The site on toxin CcdB from Campylobacterota poses a problem of mixed chemistry. Leucine, isoleucine and phenylalanine side chains lie among aspartates, asparagines and backbone carbonyls, so an antibody must cover nonpolar surface without stranding polar groups. All structures and outcomes here come from computational prediction, and no binding was measured.

Target: MAQFDVYPNPNESSAALFPYLVDITNPLHDDLKLRVVVPLCSDGAAIRHLNPIFTIEGKAVYLSVMDIAGVPASLLSKAPVANLSEKHSEIIDAIDFLLNGF

Starting antibody Fv: VH: QVQLVQSGAEVKKPGASVKVSCKASGYTFTKHAINWVRQAPGQGLEWMGWIIPKFGLTNYAQKVQGRVTMTADTSTSTAYMDLRSLRSDDTAVYYCARRKRGKRKYGGGALDVWGQGTTVTVSS VL: DIVMTQTPLSLSVTPGQPASISCKSSQSTDLSPILSSLYWYLQKPGQPPQLLIYEISKRFSGVPDRFSGSGSGTDFTLKISRVEAEDVGIYYCMQRLLLSLTFGQGTKVEIK

The two are predicted to dock like this:
């Protein structure tokens, strides 16, 4: 597992709206059984500075920072399909804006 | 100077709803999240959720999810907490509290300004 | 869900003696600087809570230096080096983790 790895959403009931999860867990805590993820949403949100847009497997997806969650690392058992490390600053800035901007 | 002033005490019957107001002054209302925290008699503090007034974005505690709605009127600098389907164990003092902005090393995330509290009594 | 466990739940202290309050979190605060933090509040009788400590150990403006916070991971401590009559009330730790806040059960501090 590497920071900013993108995984398929293992929860079939939500996967149509949230096809992917991006792992943002700090690499200094690689031994944790808990990962911090942000879902990538197939539907756009009106608030763009909170929902940056990425292309994953040829599809436009939106970072859903409001759905940030801790999940068991066992839920991320499939191989990652992408890595968003080149978008690090956009992802961190969106999270920082939500958590610390207000 | 920074102040949160809440609406007065309420007495309700089980199954009713209550709406508590929290009027902010002395700062830019849209720059800070408002948290709601309640305290049942003789009990500890229980976080209920927050709202970011600028966007109307809310996050609710799981225990009250589905029964609570938090709103904000930016034209009056007033936040509201609406709790529905009241039960006797909703009897509490309800506080609004402002979240301090910025990085945690400068106190960000703290609840730095609190309202005076609103007593809600739910009894048959 | 995060559980914050405070011990003791009640503390009776002779004036001028030290007091120590433990707070244990079911979830570590070490995940990331922007994702979690730990705070202490005091609720004096008949008043709303007030902020004492932020970022585990930093005193908020106007808080006397007899209050000190420490800890890491899941274990945190608030110490009062010399309890005074004005320190009576209920002390709460609070963890912010991701988008959510969780308070401890509270520790009531009384004077003997």
């Amino acid at each position: 597992m590497a920071q900013f790895d993108v995984y398929p959403n293992p929860n079939e009931s939500s996967a149509a709206l949230f096809p992917y999860l991006v792992d943002i867990t700090n690499p200094l805590h690689d031994d944790l059984k808990l990962r911090v993820v942000v879902p990538l949403c197939s539907d756009g949100a009106a608030i763009r500075h909170l929902n940056p847009i990425f292309t994953i497997e040829g599809k436009a997806v939106y970072l859903s920072v409001m759905d940030i969650a801790g999940v068991p690392a066992s839920l991320l058992s499939k191989a990652p399909v992408a890595n968003l490390s080149e978008k690090h600053s956009e992802i961190i800035d969106a999270i920082d804006f939500l958590l610390n901007g207000f | 100077q920074v102040q949160l002033v809440q609406s007065g005490a309420e007495v309700k019957k089980p199954g009713a709803s209550v709406k508590v107001s929290c009027k902010a002054s002395g700062y830019t209302f849209t720059k800070h999240a408002i948290n709601w925290v309640r305290q049942a008699p003789g009990q500890g503090l229980e976080w209920m959720g927050w709202i970011i007034p600028k966007f109307g974005l809310t996050n609710y505690a799981q225990k009250v999810q589905g029964r609570v709605t938090m709103t904000a009127d930016t034209s009056t600098s007033t936040a509201y907490m609406d709790l529905r389907s009241l039960r006797s164990d909703d009897t509490a003092v309800y506080y609004c509290a402002r979240r301090k902005r910025g990085k945690r090393k400068y106190g960000g995330g703290a609840l730095d300004v609190w309202g005076q509290g609103t007593t809600v009594t739910v009894s048959s | 869900d995060i559980v914050m466990t405070q011990t003791p739940l009640s503390l009776s202290v002779t004036p001028g003696q030290p007091a120590s309050i433990s707070c244990k979190s079911s979830q570590s605060t070490d995940l990331s600087p922007i994702l979690s933090s730990l705070y202490w509040y005091l609720q004096k009788p008949g008043q709303p809570p007030q902020l004492l400590i932020y970022e585990i150990s930093k005193r908020f403006s106007g808080v006397p230096d007899r209050f000190s916070g420490s800890g890491s991971g899941t274990d945190f401590t608030l110490k009062i080096s010399r309890v005074e009559a004005e320190d009576v009330g209920i002390y709460y730790c609070m963890q912010r983790l991701l988008l959510s806040l969780t308070f401890g059960q509270g520790t009531k501090v009384e004077i003997k």

Numbering is sequential along each chain. Antibody residues are marked VH or VL, and unmarked residues belong to the target. Each mutant is made from, and compared with, the running best, initially the starting design.

## Mutant 1

VH Arg101, in CDR-H3, rests against the target's terminal Phe102. The change examined is VH Arg101 to Ile, and predicted binding worsens sharply. No reliable binding mode emerges. A short, branched side chain probably cannot replace arginine's reach and charge.

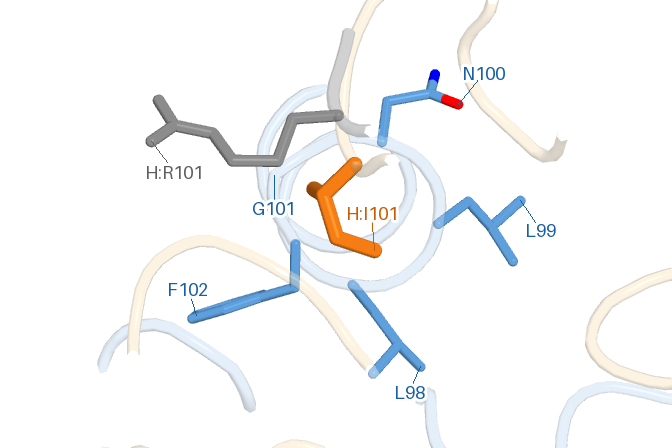
VH Arg101 to Ile, laid onto the earlier pose near Leu98 through Phe102, with the old side chain gray, the new one orange and the target blue. These views use one predicted model apiece and draw its polar contacts as dashes; some don't hold up in repeat predictions, and the text doesn't count them.

## Mutant 2

VH Arg99, in CDR-H3, hydrogen-bonds to the backbone of Leu98 and Phe102. Swap it for Gln and the antibody becomes a weaker predicted binder. Glutamine bonds to the Leu99 backbone instead, and despite new contacts elsewhere, VH Phe55 leaves Ile47 and Leu50. A neutral amide seems a poor substitute for guanidinium among the carbonyls that end this target helix.

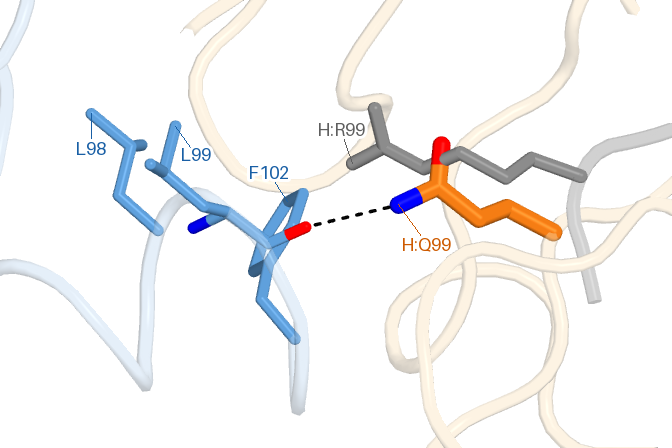
VH Arg99 to Gln, with Leu98, Leu99 and Phe102.

## Mutant 3

The same backbone-binding residue, VH Arg99, changes to Trp. The predicted effect on binding is strongly detrimental, and the model finds no convincing placement. The rigid, uncharged indole presumably cannot reproduce arginine's hydrogen bonds.

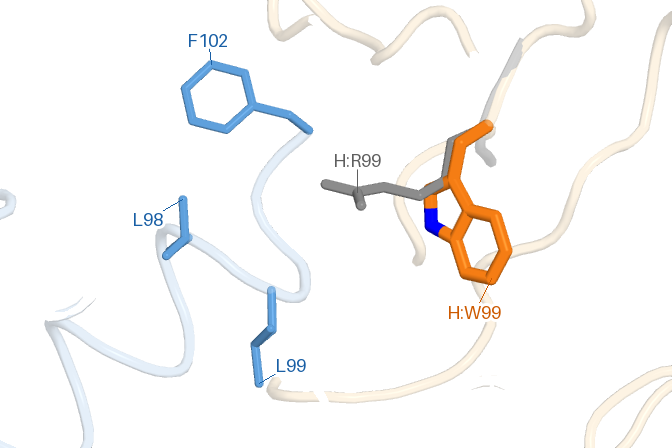
VH Arg99 to Trp, laid onto the earlier pose beside Leu98, Leu99 and Phe102.

## Mutant 4

VH Lys103 (CDR-H3) changes to Glu and VL Ser32 (CDR-L1) to Leu, neither having had a persistent target contact. The pair greatly weakens predicted binding. The leucine meets Asn26 and the glutamate stays unengaged, while the antibody shifts and VH Lys54, VH Arg99 and VH Arg101 lose Phe102. Charge reversal near an acidic helix or added bulk could each be responsible.

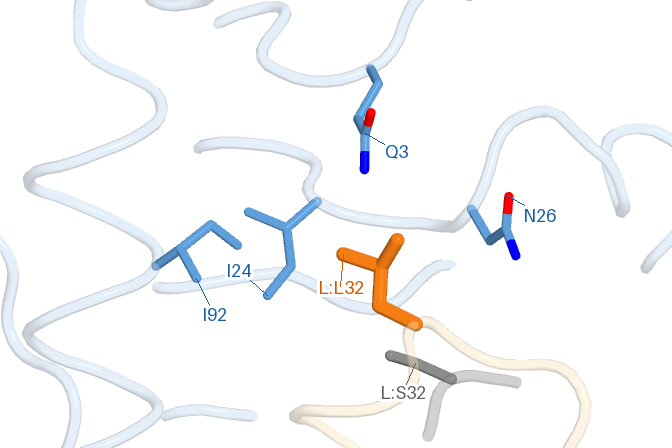
VL Ser32 to Leu, with Gln3, Ile24, Asn26 and Ile92.

## Mutant 5

VL Arg96, in CDR-L3, hydrogen-bonds to Asn100 and the Leu99 backbone. Changing it to Gln markedly weakens the modelled interaction, leaving no dependable pose. Glutamine can still donate hydrogen bonds, so length and positive charge likely matter.

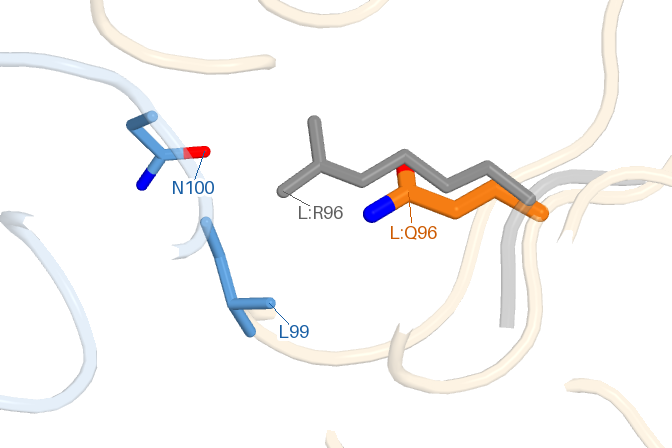
VL Arg96 to Gln, with Leu99 and Asn100.

## Mutant 6

VH Gly102, in CDR-H3, forms a backbone-to-backbone hydrogen bond with Asn100, also a partner of VL Arg96. After both antibody residues change to Tyr, the predicted hold is far looser than that of the running best. The placement is uncertain. Losing the arginine may suffice, as mutant 5 suggests, so the glycine's role is unresolved.

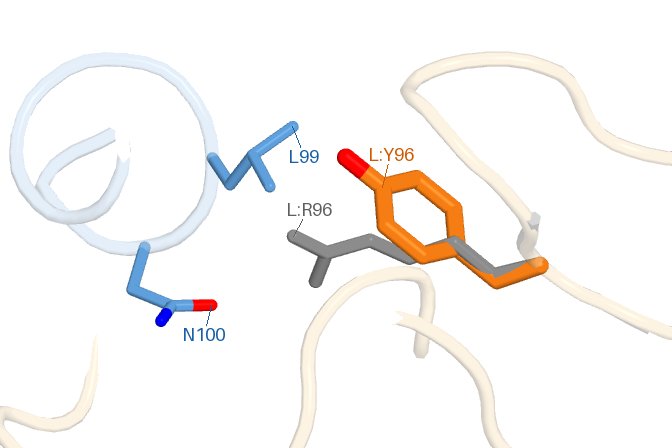
VL Arg96 to Tyr, laid onto the earlier pose beside Leu99 and Asn100.

## Mutant 7

VL Ile34, in CDR-L1, lies against Ile95 on the target helix. The change here is to Thr, and computed binding worsens greatly, with no well-defined complex. Threonine keeps the branching but is smaller and more polar, which probably suits this nonpolar patch poorly.

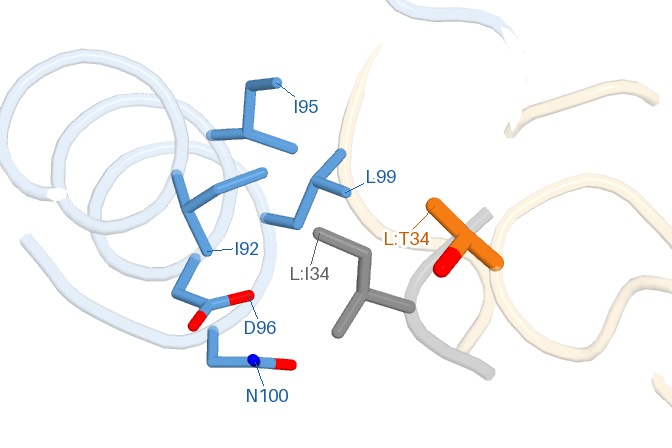
VL Ile34 to Thr, with Ile92, Ile95, Asp96, Leu99 and Asn100.

## Mutant 8

Put Phe in place of VH Arg99, which bonds to the Leu98 and Phe102 backbone, and a much weaker binder is predicted. The ring contacts Gly101 and Phe102, but the pose moves and VH Ile52, VH Lys54 and VH Phe55 all lose Phe102. With Gln and Trp, this points to a need for a long, cationic hydrogen-bond donor.

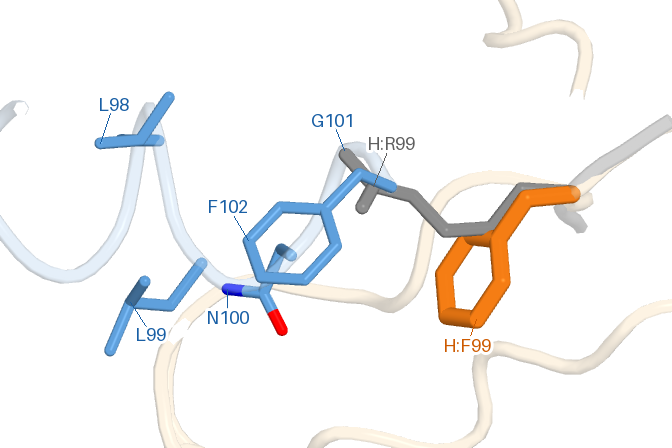
VH Arg99 to Phe, with Leu98 through Phe102.

## Mutant 9

VL Leu99, in CDR-L3, nestles among Met66, Ile68 and Leu98. The modelled effect of changing it to Ala is highly unfavorable, and no trustworthy pose results. A methyl group likely leaves this hydrophobic hollow unfilled.

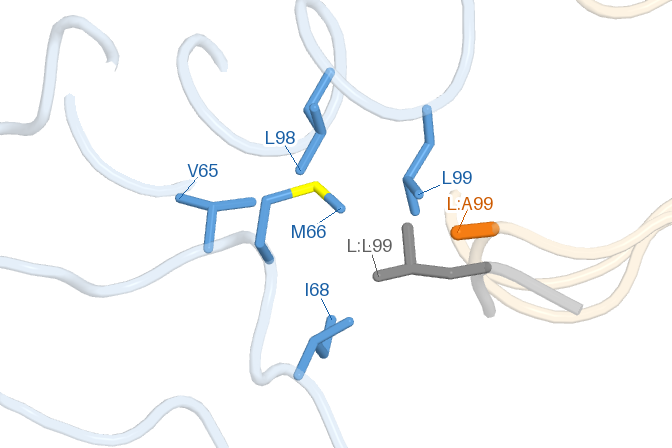
VL Leu99 to Ala, with the target's Val65, Met66, Ile68, Leu98 and Leu99.

## Mutant 10

VL Ser37 (CDR-L1) changes to Thr and VL Leu97 (CDR-L3) to Trp, at positions lacking any lasting target contact. Together they improve predicted binding, and this mutant becomes the running best. The indole reaches the strand residues Leu34 and Val36, the threonine stays out of contact, and VL Arg96 gives up the Leu99 backbone. Added nonpolar burial is a plausible reason, although neither change is tested alone.

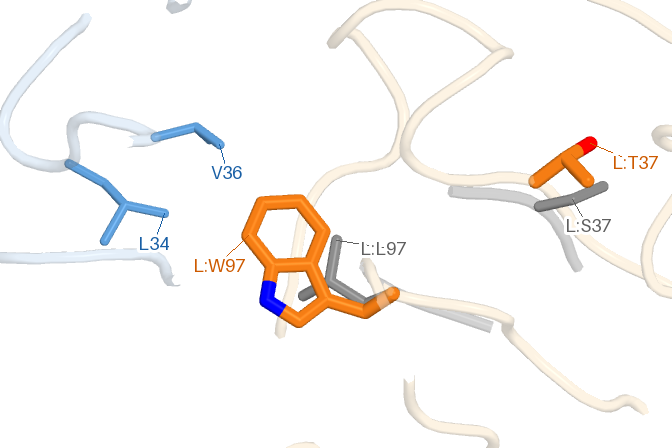
VL Leu97 to Trp and VL Ser37 to Thr, with Leu34 and Val36.

## Mutant 11

VL Ser32 now just grazes Asn26. Changing it to Leu, this time alone, weakens the predicted interaction. Leucine contacts Thr25, Asn26 and Val36, and VL Leu35 gains packing, but VL Ile34 leaves Ile95 and Asp96. The bulk may draw CDR-L1 away from the helix.

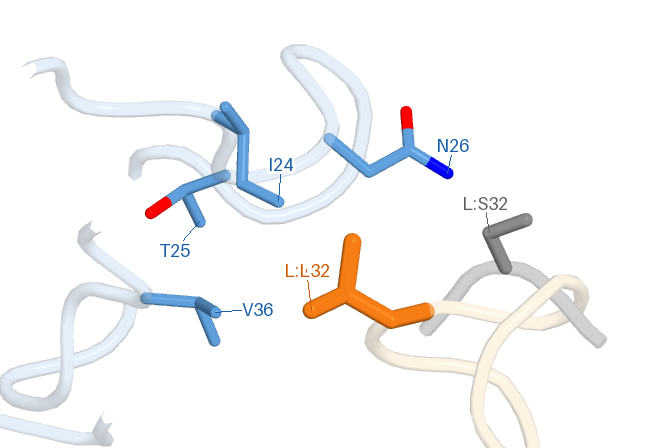
VL Ser32 to Leu, with Ile24, Thr25, Asn26 and Val36.

## Mutant 12

VH Phe55, in CDR-H2, sits against Ile47, Leu50 and Phe102, while VL Gln27, in CDR-L1, only brushes Leu34. After VH Phe55 to Trp and VL Gln27 to Tyr, the antibody is expected to hold on far more loosely than the running best. No credible pose is found. The indole may overfill its pocket, but the tyrosine could also be at fault.

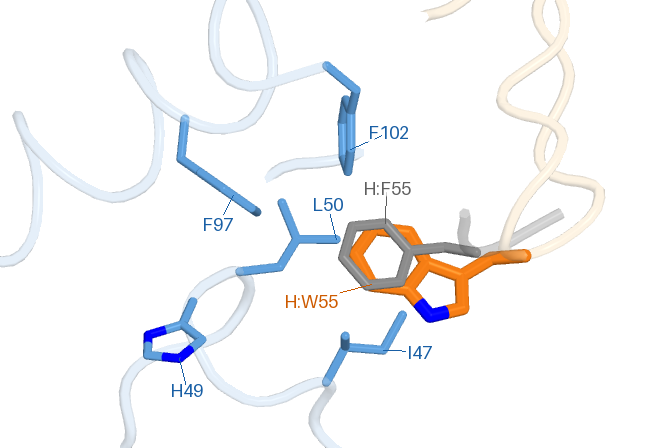
VH Phe55 to Trp, with Ile47, His49, Leu50, Phe97 and Phe102.

## Mutant 13

VL Leu98, in CDR-L3, covers Ile68 and Ala69. The change considered is to Met, and predicted binding worsens. Methionine keeps the same partners and CDR-L1 gains some contacts, but VL Ile34 loses Asp96 and VL Leu99 loses the target's Leu99. Branched leucine may brace its neighbors better than flexible methionine does.

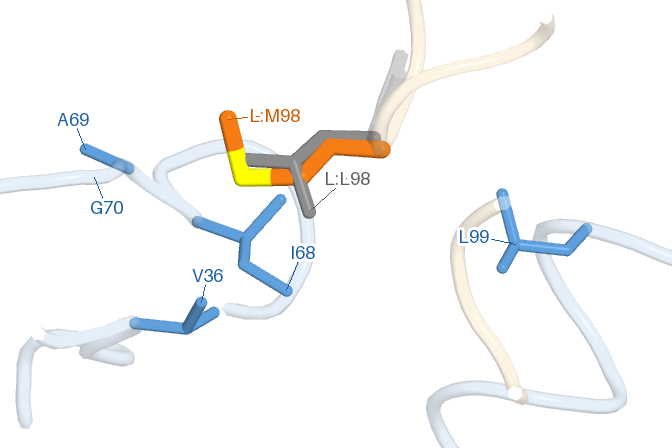
VL Leu98 to Met, with the target's Val36, Ile68, Ala69, Gly70 and Leu99.

## Mutant 14

VH Ala110, in CDR-H3, has no regular contact with the target. Swap in Ile and the result is a stronger predicted binder, the new running best. Isoleucine also stays off the target, yet VH Arg101 gains a salt bridge to Asp96, VH Tyr106 meets Ile92, and VH Arg99 adds a bond to the Leu99 backbone. Some contacts go, including VH Gly102 with Asn100 and VL Ile34 with Ile95. The effect appears indirect, perhaps through reshaping of CDR-H3.

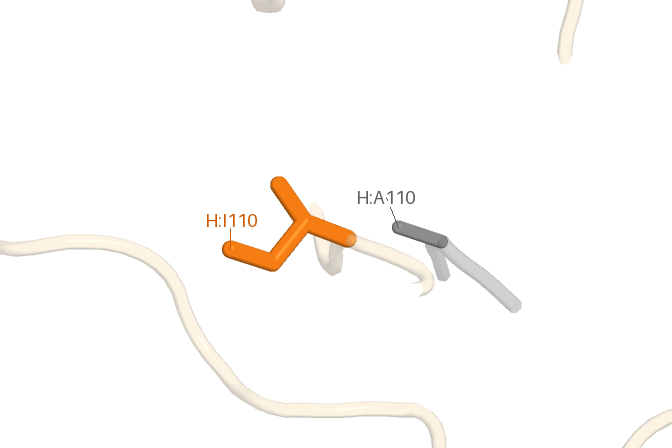
VH Ala110 to Ile, with no target residue close enough to be drawn.

## Mutant 15

VL Leu98, still against Ile68 and Ala69, changes to Met in this new background. The computed effect on binding is strongly detrimental. Methionine again keeps those partners, but VL Leu35 loses Ile24 and VL Trp97 loses Val36. As before, the cost seems to fall on neighboring packing.

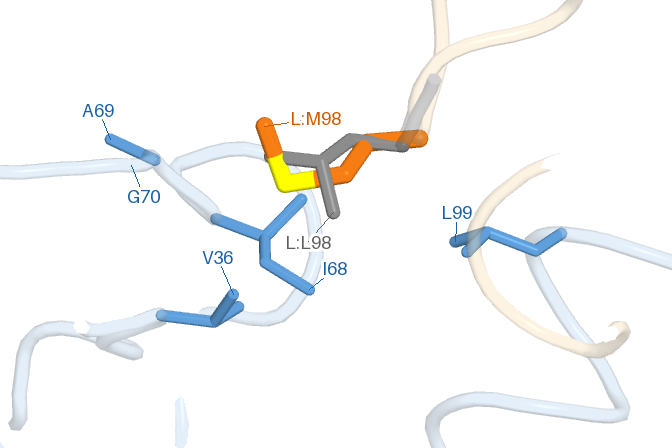
VL Leu98 to Met, with the target's Val36, Ile68, Ala69, Gly70 and Leu99.

## The final design

Mutant 14 is the best overall, carrying VH Ala110 to Ile, VL Ser37 to Thr and VL Leu97 to Trp. It is predicted to bind far better than the starting design, with a confidently modelled interface.

Final sequence: VH: QVQLVQSGAEVKKPGASVKVSCKASGYTFTKHAINWVRQAPGQGLEWMGWIIPKFGLTNYAQKVQGRVTMTADTSTSTAYMDLRSLRSDDTAVYYCARRKRGKRKYGGGILDVWGQGTTVTVSS VL: DIVMTQTPLSLSVTPGQPASISCKSSQSTDLSPILSTLYWYLQKPGQPPQLLIYEISKRFSGVPDRFSGSGSGTDFTLKISRVEAEDVGIYYCMQRWLLSLTFGQGTKVEIK

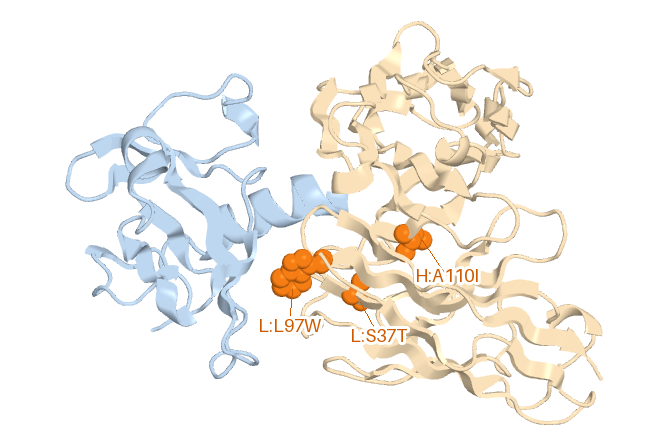
The final complex, with the target pale blue, the antibody pale orange and side chains that differ from the start as orange spheres.

The predictions favor arginines around the target's C-terminal helix: VH Arg99 for the backbone of Leu98, Leu99 and Phe102, VL Arg96 for Asn100, and VH Arg101 for Asp96. VH Lys105 and VH Tyr106 also engage Asp93, though neither is varied.

They also favor well-fitted hydrophobic side chains: VH Phe55 at Leu50 and Phe102, VL Leu98 and VL Leu99 around Ile68, VL Ile34 against the helix, and VL Trp97, introduced with VL Thr37, over Leu34 and Val36. VH Ile110 appears to help from outside the interface.

They disfavor neutral replacements for those arginines, smaller side chains at VL 34 or VL 99, methionine at VL 98 and leucine at VL 32. Added contacts are not enough in these models when they displace established ones.